Substitutions in an antibody Fv against an HTH cro/C1-type domain-containing protein

Target, an HTH cro/C1-type domain-containing protein: MPPEDEHRVQVHLDRLLAERGMTLSELAARVGITVVNLSVLKNDRAKAIRFSTLTAICRELDCQPGDLLSVRDH

Starting Fv, each chain numbered sequentially: VH: EVQLVQSGAEVKKPGSSVKVSCKASGYTFTDYWIHWVRQAPGQGLEWIGEIDPDSGRTNYNQKFKDRATLTVDKSTSTAYMELSSLRSEDTAVYYCARALGFFGDGAIFGIWGQGTLVTVSS VL: DIQMTQSPSSVSASVGDRVTITCKASQGIDVELAWYQQKPGKSPKLLIYAANNLYSGVPSRFSDSGSGTDFTLTISSLQPEDFATYFCQQFYDKLITFGGGTKVEIK

The predicted pose of the binder on its target:
Amino acid sequence: MPPEDEHRVQVHLDRLLAERGMTLSELAARVGITVVNLSVLKNDRAKAIRFSTLTAICRELDCQPGDLLSVRDH
Amino acid sequence: EVQLVQSGAEVKKPGSSVKVSCKASGYTFTDYWIHWVRQAPGQGLEWIGEIDPDSGRTNYNQKFKDRATLTVDKSTSTAYMELSSLRSEDTAVYYCARALGFFGDGAIFGIWGQGTLVTVSS
Amino acid sequence: DIQMTQSPSSVSASVGDRVTITCKASQGIDVELAWYQQKPGKSPKLLIYAANNLYSGVPSRFSDSGSGTDFTLTISSLQPEDFATYFCQQFYDKLITFGGGTKVEIK
């Protein structure tokens, strides 16, 4: 199957970080990815997310994927 | 070698439009957002907007939203920036830049085009 | 909009001097800041980003520090090729903004 050309996924990383008093750089260190890559996700510039990364983020934020991601109606 | 090569300098009259091209090579064009930044003579850098070549999705600096249009041609790996209703204050060097980010898009610019001077004079 | 304020606007220094350039964000941006060097007539070149990540080929005499709102670029021993204008850039927000620049002149 071809990869997705366009998506309507919204990422709620900013809200989750604010609720937990955690900075982007703190999360990046805990997950083991770069601040740049996490900023891409935070600012809705990501084209994809690996399930291993998704799992790690949700674990560190104590949330479910549905708390982090939603789908816009548009 | 990753390169962004821009079209040549342009001289335009007020009220007209300009379309600057940015041809990418040495990487998978659709994997990275292309950003456009301008610099008026002796001035700082001003972000115009960005385009995801894969989807065509754009985000613009509100200042340019009504006059700037970003497009891509996937078949030629070329991005375009069109600025309409030109004024003398639009005289600047226009750069395209590719984001640095691993797995796509960042807003940190590791690869820049050589710049395209657009001069708007009556 | 996040405003990036650089100071000083220019500095005169000698080869071998330690040069410090500051950048202040109008709100907290964590470490989501990058520094660029631009020589006259040339495209900007990325130097450092996201707290001491040197871009490929950038000499170790370049370093940065700070988080939140106050950031500093340091050139530990100025070289003749470092004569240039330096810009900071935030990437915290979707709207990208740059500092006004600091011109480093050889005295």

All structures and binding effects here are computed rather than measured.

1. The first round changes W to G at heavy-chain position 33. The tryptophan rests against target R45 and hydrogen-bonds to its backbone. Predicted binding is unchanged relative to the parent sequence, meaning the best design so far, which only an improvement replaces. Glycine keeps no stable contact, suggesting that the ring is dispensable here.

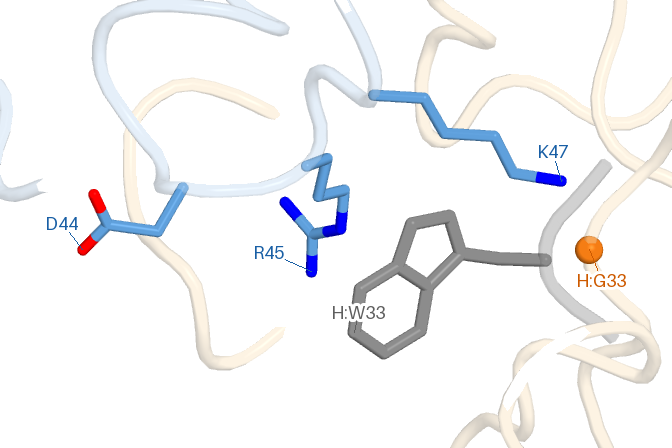
Heavy-chain W to G at position 33 near target D44, R45 and K47, with the old side chain gray, the new one orange and target residues blue. Only one of the repeated predictions is pictured each time, with dashes for its possible hydrogen bonds; the text follows the consensus of the predictions, so the two can differ.

2. Next is R to Y at heavy-chain position 57, where arginine hydrogen-bonds to the backbone of target D44. Under this substitution, the modelled affinity does not move. Tyrosine gives up the bond and only grazes target E6, so the bond probably contributes little.

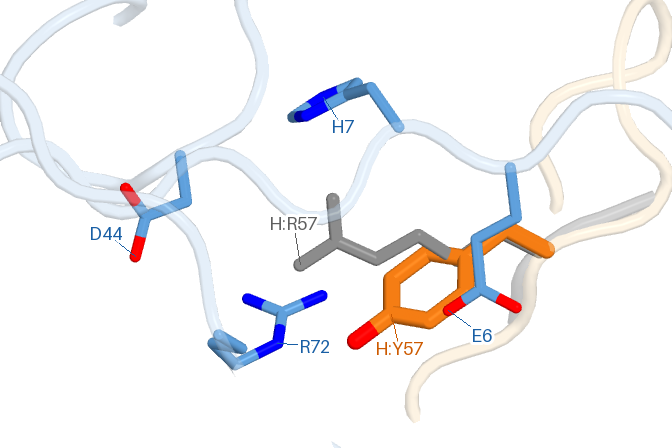
Heavy-chain R to Y at position 57, with target E6, H7, D44 and R72.

3. G to I at heavy-chain position 106 adds a side chain where glycine just brushes target V40 and R45. Judged against the parent sequence, the predicted hold is neither firmer nor looser. Isoleucine settles against target V36 and V40, and heavy-chain F103 and D105 gain bonds to target K47 and R45, respectively. However, heavy-chain W33 loses target R45, and light-chain D30 loses its bond to target L24. The gains and losses may cancel.

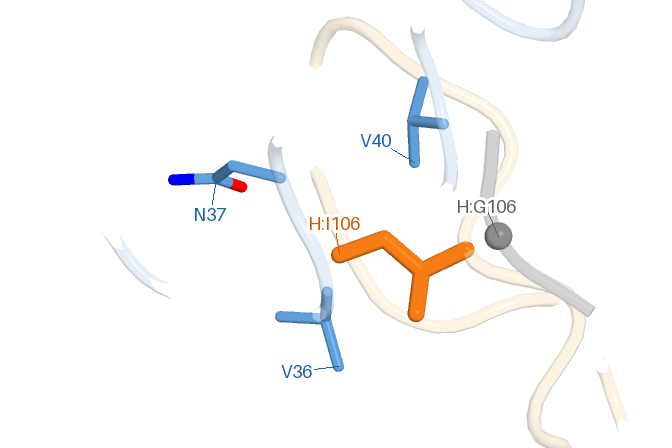
Heavy-chain G to I at position 106, with target V36, N37 and V40.

4. E to D at light-chain position 32 shortens a residue that touches target L24, hydrogen-bonds to S39 and forms a salt bridge with K42. The variant is predicted to bind less strongly than the parent sequence and is dropped. Its placement is too uncertain to read contacts from. Possibly aspartate holds a charge near the nonpolar target L24 and V35 without reaching the partners that offset it.

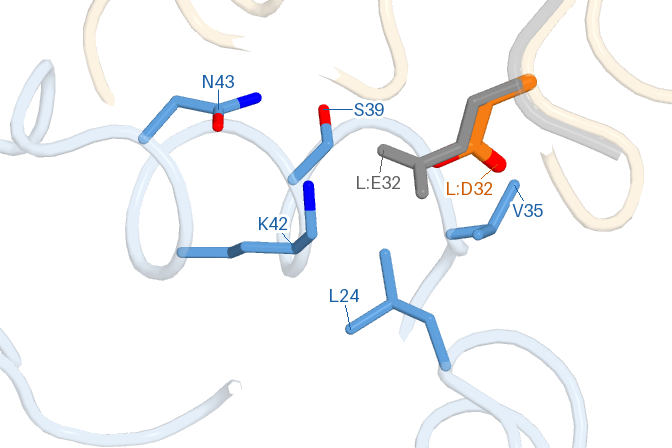
Light-chain E to D at position 32, with target L24, V35, S39 and K42.

5. Y to F at light-chain position 92 removes the hydroxyl from a residue whose backbone hydrogen-bonds to target K42 and N43. The computed binding is unchanged from the parent sequence. Phenylalanine keeps both bonds, which makes sense because neither involves the hydroxyl.

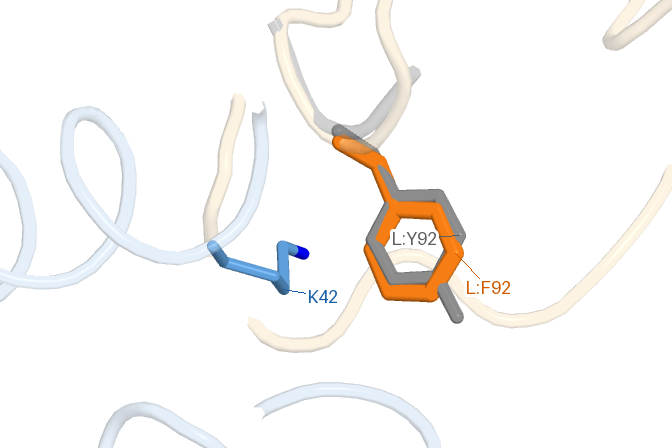
Light-chain Y to F at position 92, with target K42.

6. This round changes D to Y at light-chain position 30. Aspartate hydrogen-bonds to the backbone of target L24 and S25 and to the S25 side chain. Under this substitution, predicted affinity falls sharply, and the parent sequence stays. No reliable bound arrangement emerges. Those target residues begin a helix, where exposed backbone NH groups generally welcome a small, negative acceptor, a role that bulky, neutral tyrosine probably cannot fill.

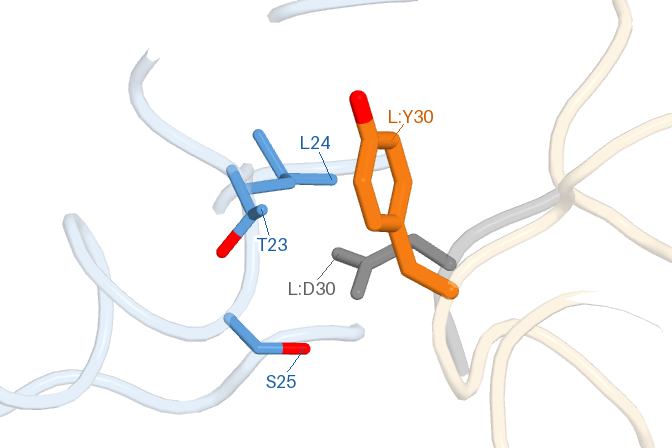
Light-chain D to Y at position 30, with target T23, L24 and S25.

7. R to H at heavy-chain position 57 again replaces the arginine bonded to the backbone of target D44. Compared with the parent sequence, the modelled grip is no tighter or looser. Histidine finds no lasting partner, further evidence that this bond is optional.

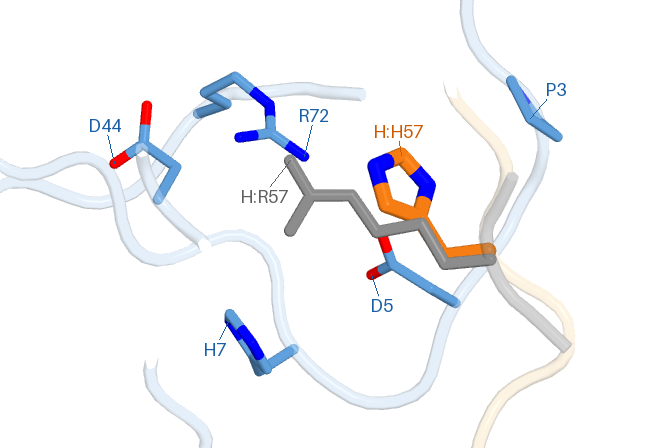
Heavy-chain R to H at position 57, with target D5, H7, D44 and R72.

8. D to K at heavy-chain position 105 reverses the charge of a residue lying against target R45. In the prediction, the variant seems to bind about as strongly as the parent sequence. Lysine lies along target V40 and K47, heavy-chain D54 gains a salt bridge to target K47, and heavy-chain W33 loses its bond to target R45. A negative charge is apparently unnecessary here.

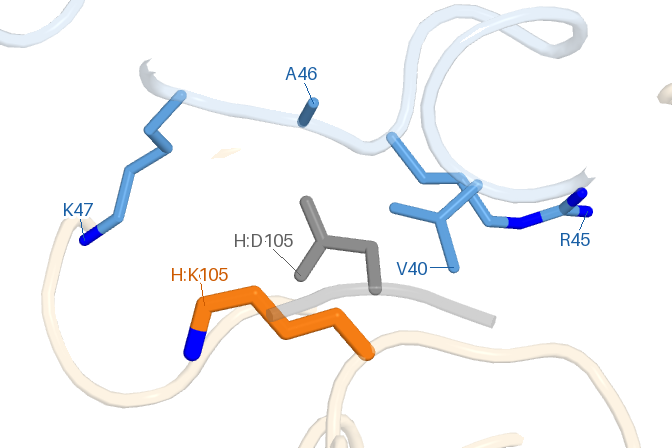
Heavy-chain D to K at position 105, with target V40, R45, A46 and K47.

9. S to N at heavy-chain position 55 enlarges a residue that touches target E6. Predicted binding stays level with the parent sequence. Asparagine reaches target D5 as well as E6, but extra contact with this acidic loop seems to be worth little.

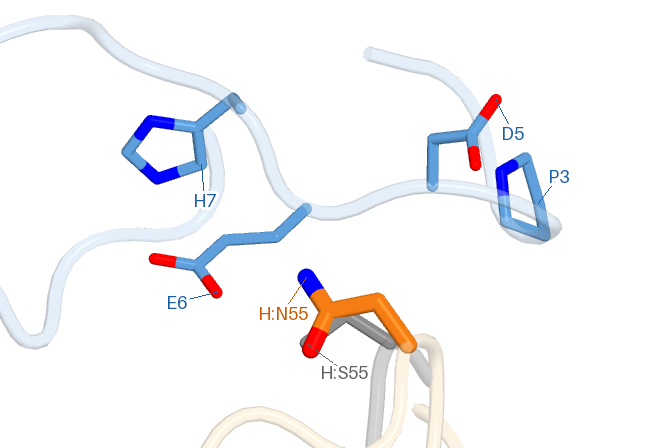
Heavy-chain S to N at position 55, with target P3, D5, E6 and H7.

10. R to K at heavy-chain position 57 keeps the positive charge of the residue bonded to the backbone of target D44. With lysine, the computed affinity does not shift. The new side chain only skims target E6 and D44, while heavy-chain F103 picks up target N37. Three different replacements with the same result suggest a tolerant position.

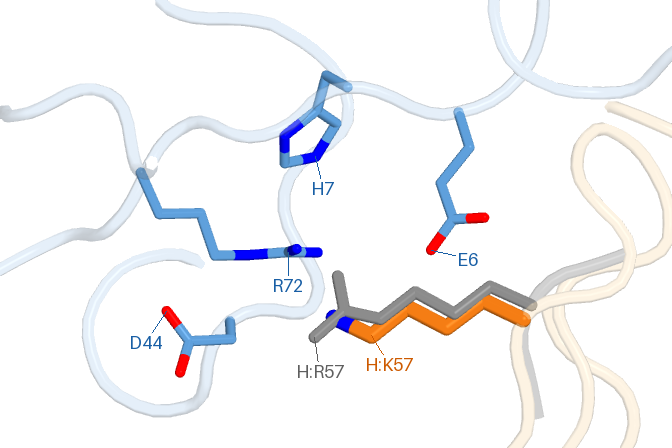
Heavy-chain R to K at position 57, with target E6, H7, D44 and R72.

11. E to Q at light-chain position 32 neutralizes the glutamate that contacts target L24, S39 and K42. Against the parent sequence, the expected hold is about equally firm. Glutamine trades those contacts for target V35, while light-chain F91 and Y92 gain packing with target V36 and K42, respectively. The salt bridge appears replaceable, perhaps because this packing compensates.

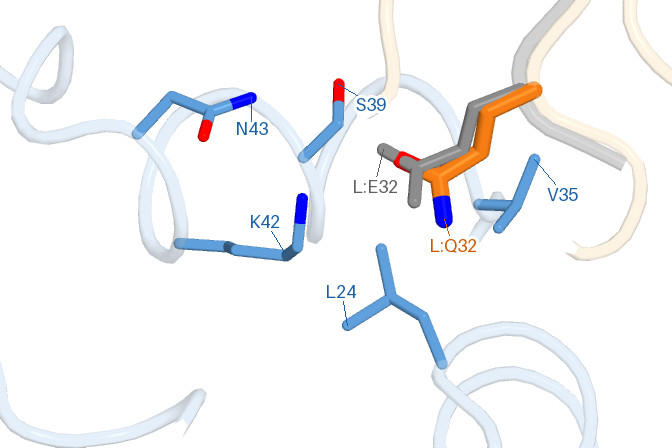
Light-chain E to Q at position 32, with target L24, V35, S39 and K42.

12. D to S at light-chain position 30 puts a small, neutral residue where aspartate bonds to target L24 and S25. The variant is modelled as binding less strongly than the parent sequence and is set aside. Its contacts cannot be assigned with confidence. Since serine and tyrosine both lose ground, bulk alone is an unlikely explanation, and the carboxylate itself probably matters.

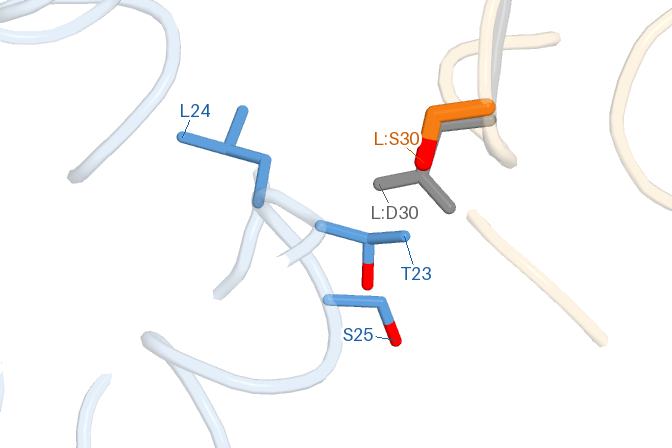
Light-chain D to S at position 30, with target T23, L24 and S25.

13. F to E at heavy-chain position 102 alters a residue whose backbone hydrogen-bonds to target N37. Predicted binding improves, and this variant becomes the parent sequence. Glutamate keeps the backbone bond and adds both packing and another hydrogen bond to the same asparagine. The likely reason is that a carboxylate can accept a hydrogen bond from the amide far better than a phenyl ring can.

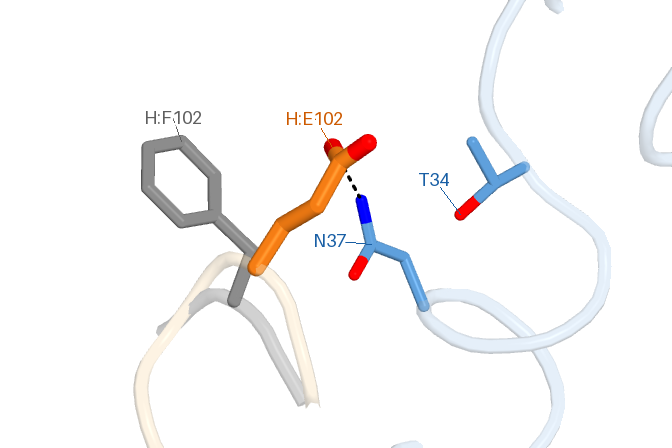
Heavy-chain F to E at position 102, with target T34 and N37.

14. S to H at heavy-chain position 55 places a ring where serine meets target E6. Under this substitution, modelled affinity stays at the level of the new parent sequence. Histidine simply touches the same residue, so this position too seems tolerant.

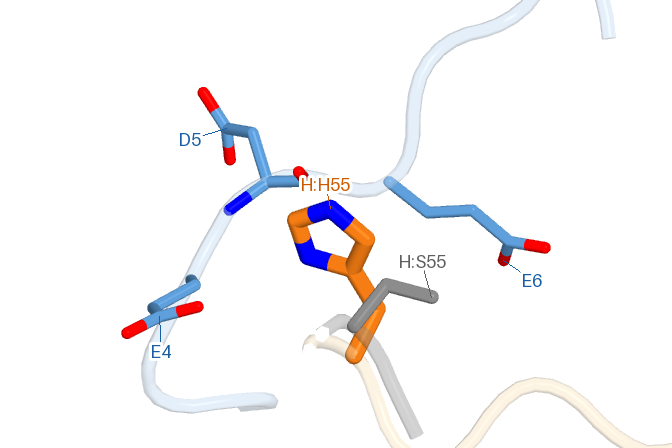
Heavy-chain S to H at position 55, with target E4, D5 and E6.

15. E to V at light-chain position 32 puts a nonpolar residue where glutamate touches target L24 and bonds to S39 and K42. Judged against the parent sequence, the predicted hold is firmer, and valine is carried forward. It makes only glancing contact with target L24, V35 and S39. Light-chain F91 and Y92 gain the packing seen with glutamine, and light-chain K94 adds a backbone bond to target N43. Meanwhile, light-chain V31 loses target V35, and light-chain F91 loses its bond to target S39. Because glutamine brings no improvement, the shared packing is unlikely to be the whole explanation. Valine may also avoid the cost of stripping water from a polar group beside nonpolar residues.

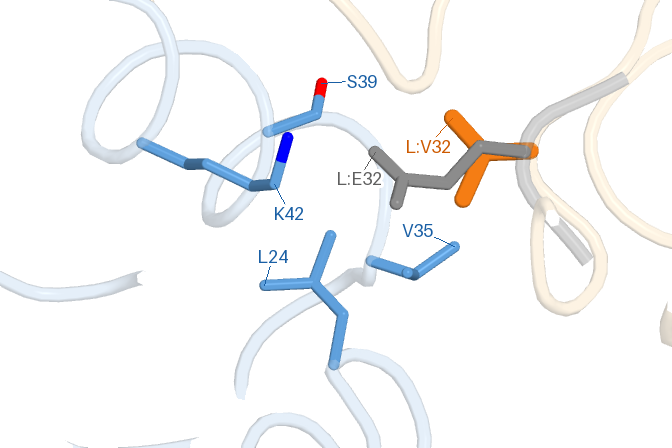
Light-chain E to V at position 32, with target L24, V35, S39 and K42.

16. D to G at heavy-chain position 105 removes a side chain that now only brushes target V40 and R45. The variant is predicted to bind far more strongly than the parent sequence and is kept. Glycine's own contacts are just as faint. Heavy-chain D54 gains a salt bridge to target K47, and heavy-chain E102 recovers its backbone bond and packing with target N37, while heavy-chain I108 loses target V36. These contacts do not fully explain the gain, since the same bridge appears with lysine in round 8. Glycine may let the loop settle in a way that neither aspartate nor lysine allows.

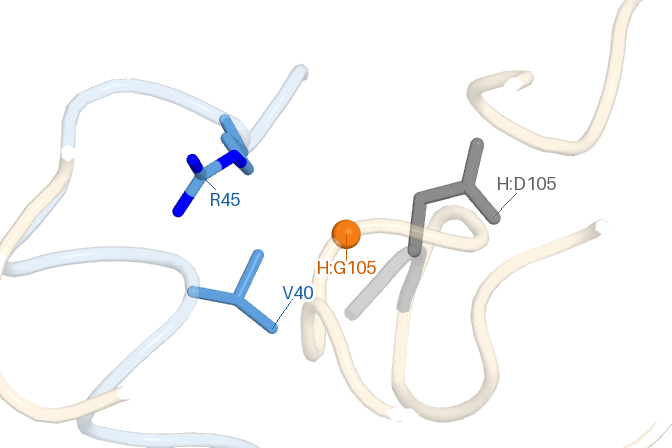
Heavy-chain D to G at position 105, with target V40 and R45.

The best design combines heavy-chain E102 and G105 with light-chain V32, and is predicted to bind far better than the start, through a confidently modelled interface: VH: EVQLVQSGAEVKKPGSSVKVSCKASGYTFTDYWIHWVRQAPGQGLEWIGEIDPDSGRTNYNQKFKDRATLTVDKSTSTAYMELSSLRSEDTAVYYCARALGEFGGGAIFGIWGQGTLVTVSS VL: DIQMTQSPSSVSASVGDRVTITCKASQGIDVVLAWYQQKPGKSPKLLIYAANNLYSGVPSRFSDSGSGTDFTLTISSLQPEDFATYFCQQFYDKLITFGGGTKVEIK

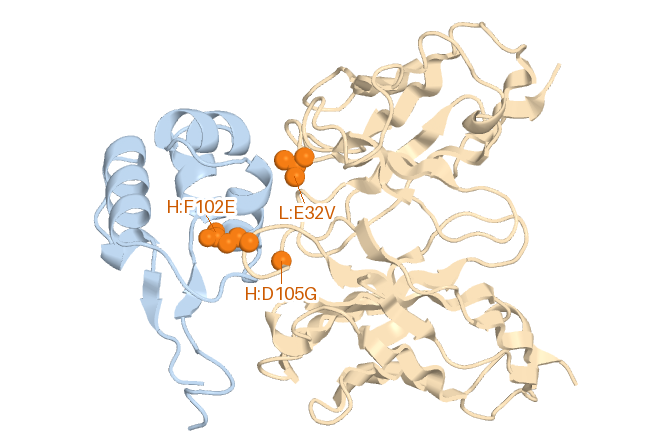
The final complex, with the target pale blue, the binder pale orange and side chains that differ from the start as orange spheres.

Against this target, the predictions favor aspartate at light-chain 30 for the start of the helix at target L24 and S25, and a compact nonpolar residue at light-chain 32. In the heavy chain, they favor glutamate at 102, facing target N37, and glycine at 105. Around these, heavy-chain E50, D52 and D54 supply negative charges for target R45 and K47, light-chain K94 pairs with target D44, and the light-chain aromatics Y49 and F91 cover target V36, although no round tests these residues. Heavy-chain 33, 55, 57 and 106 and light-chain 92 accept the replacements tried without predicted benefit. The predictions argue against aspartate at light-chain 32 and against serine or, especially, tyrosine at light-chain 30.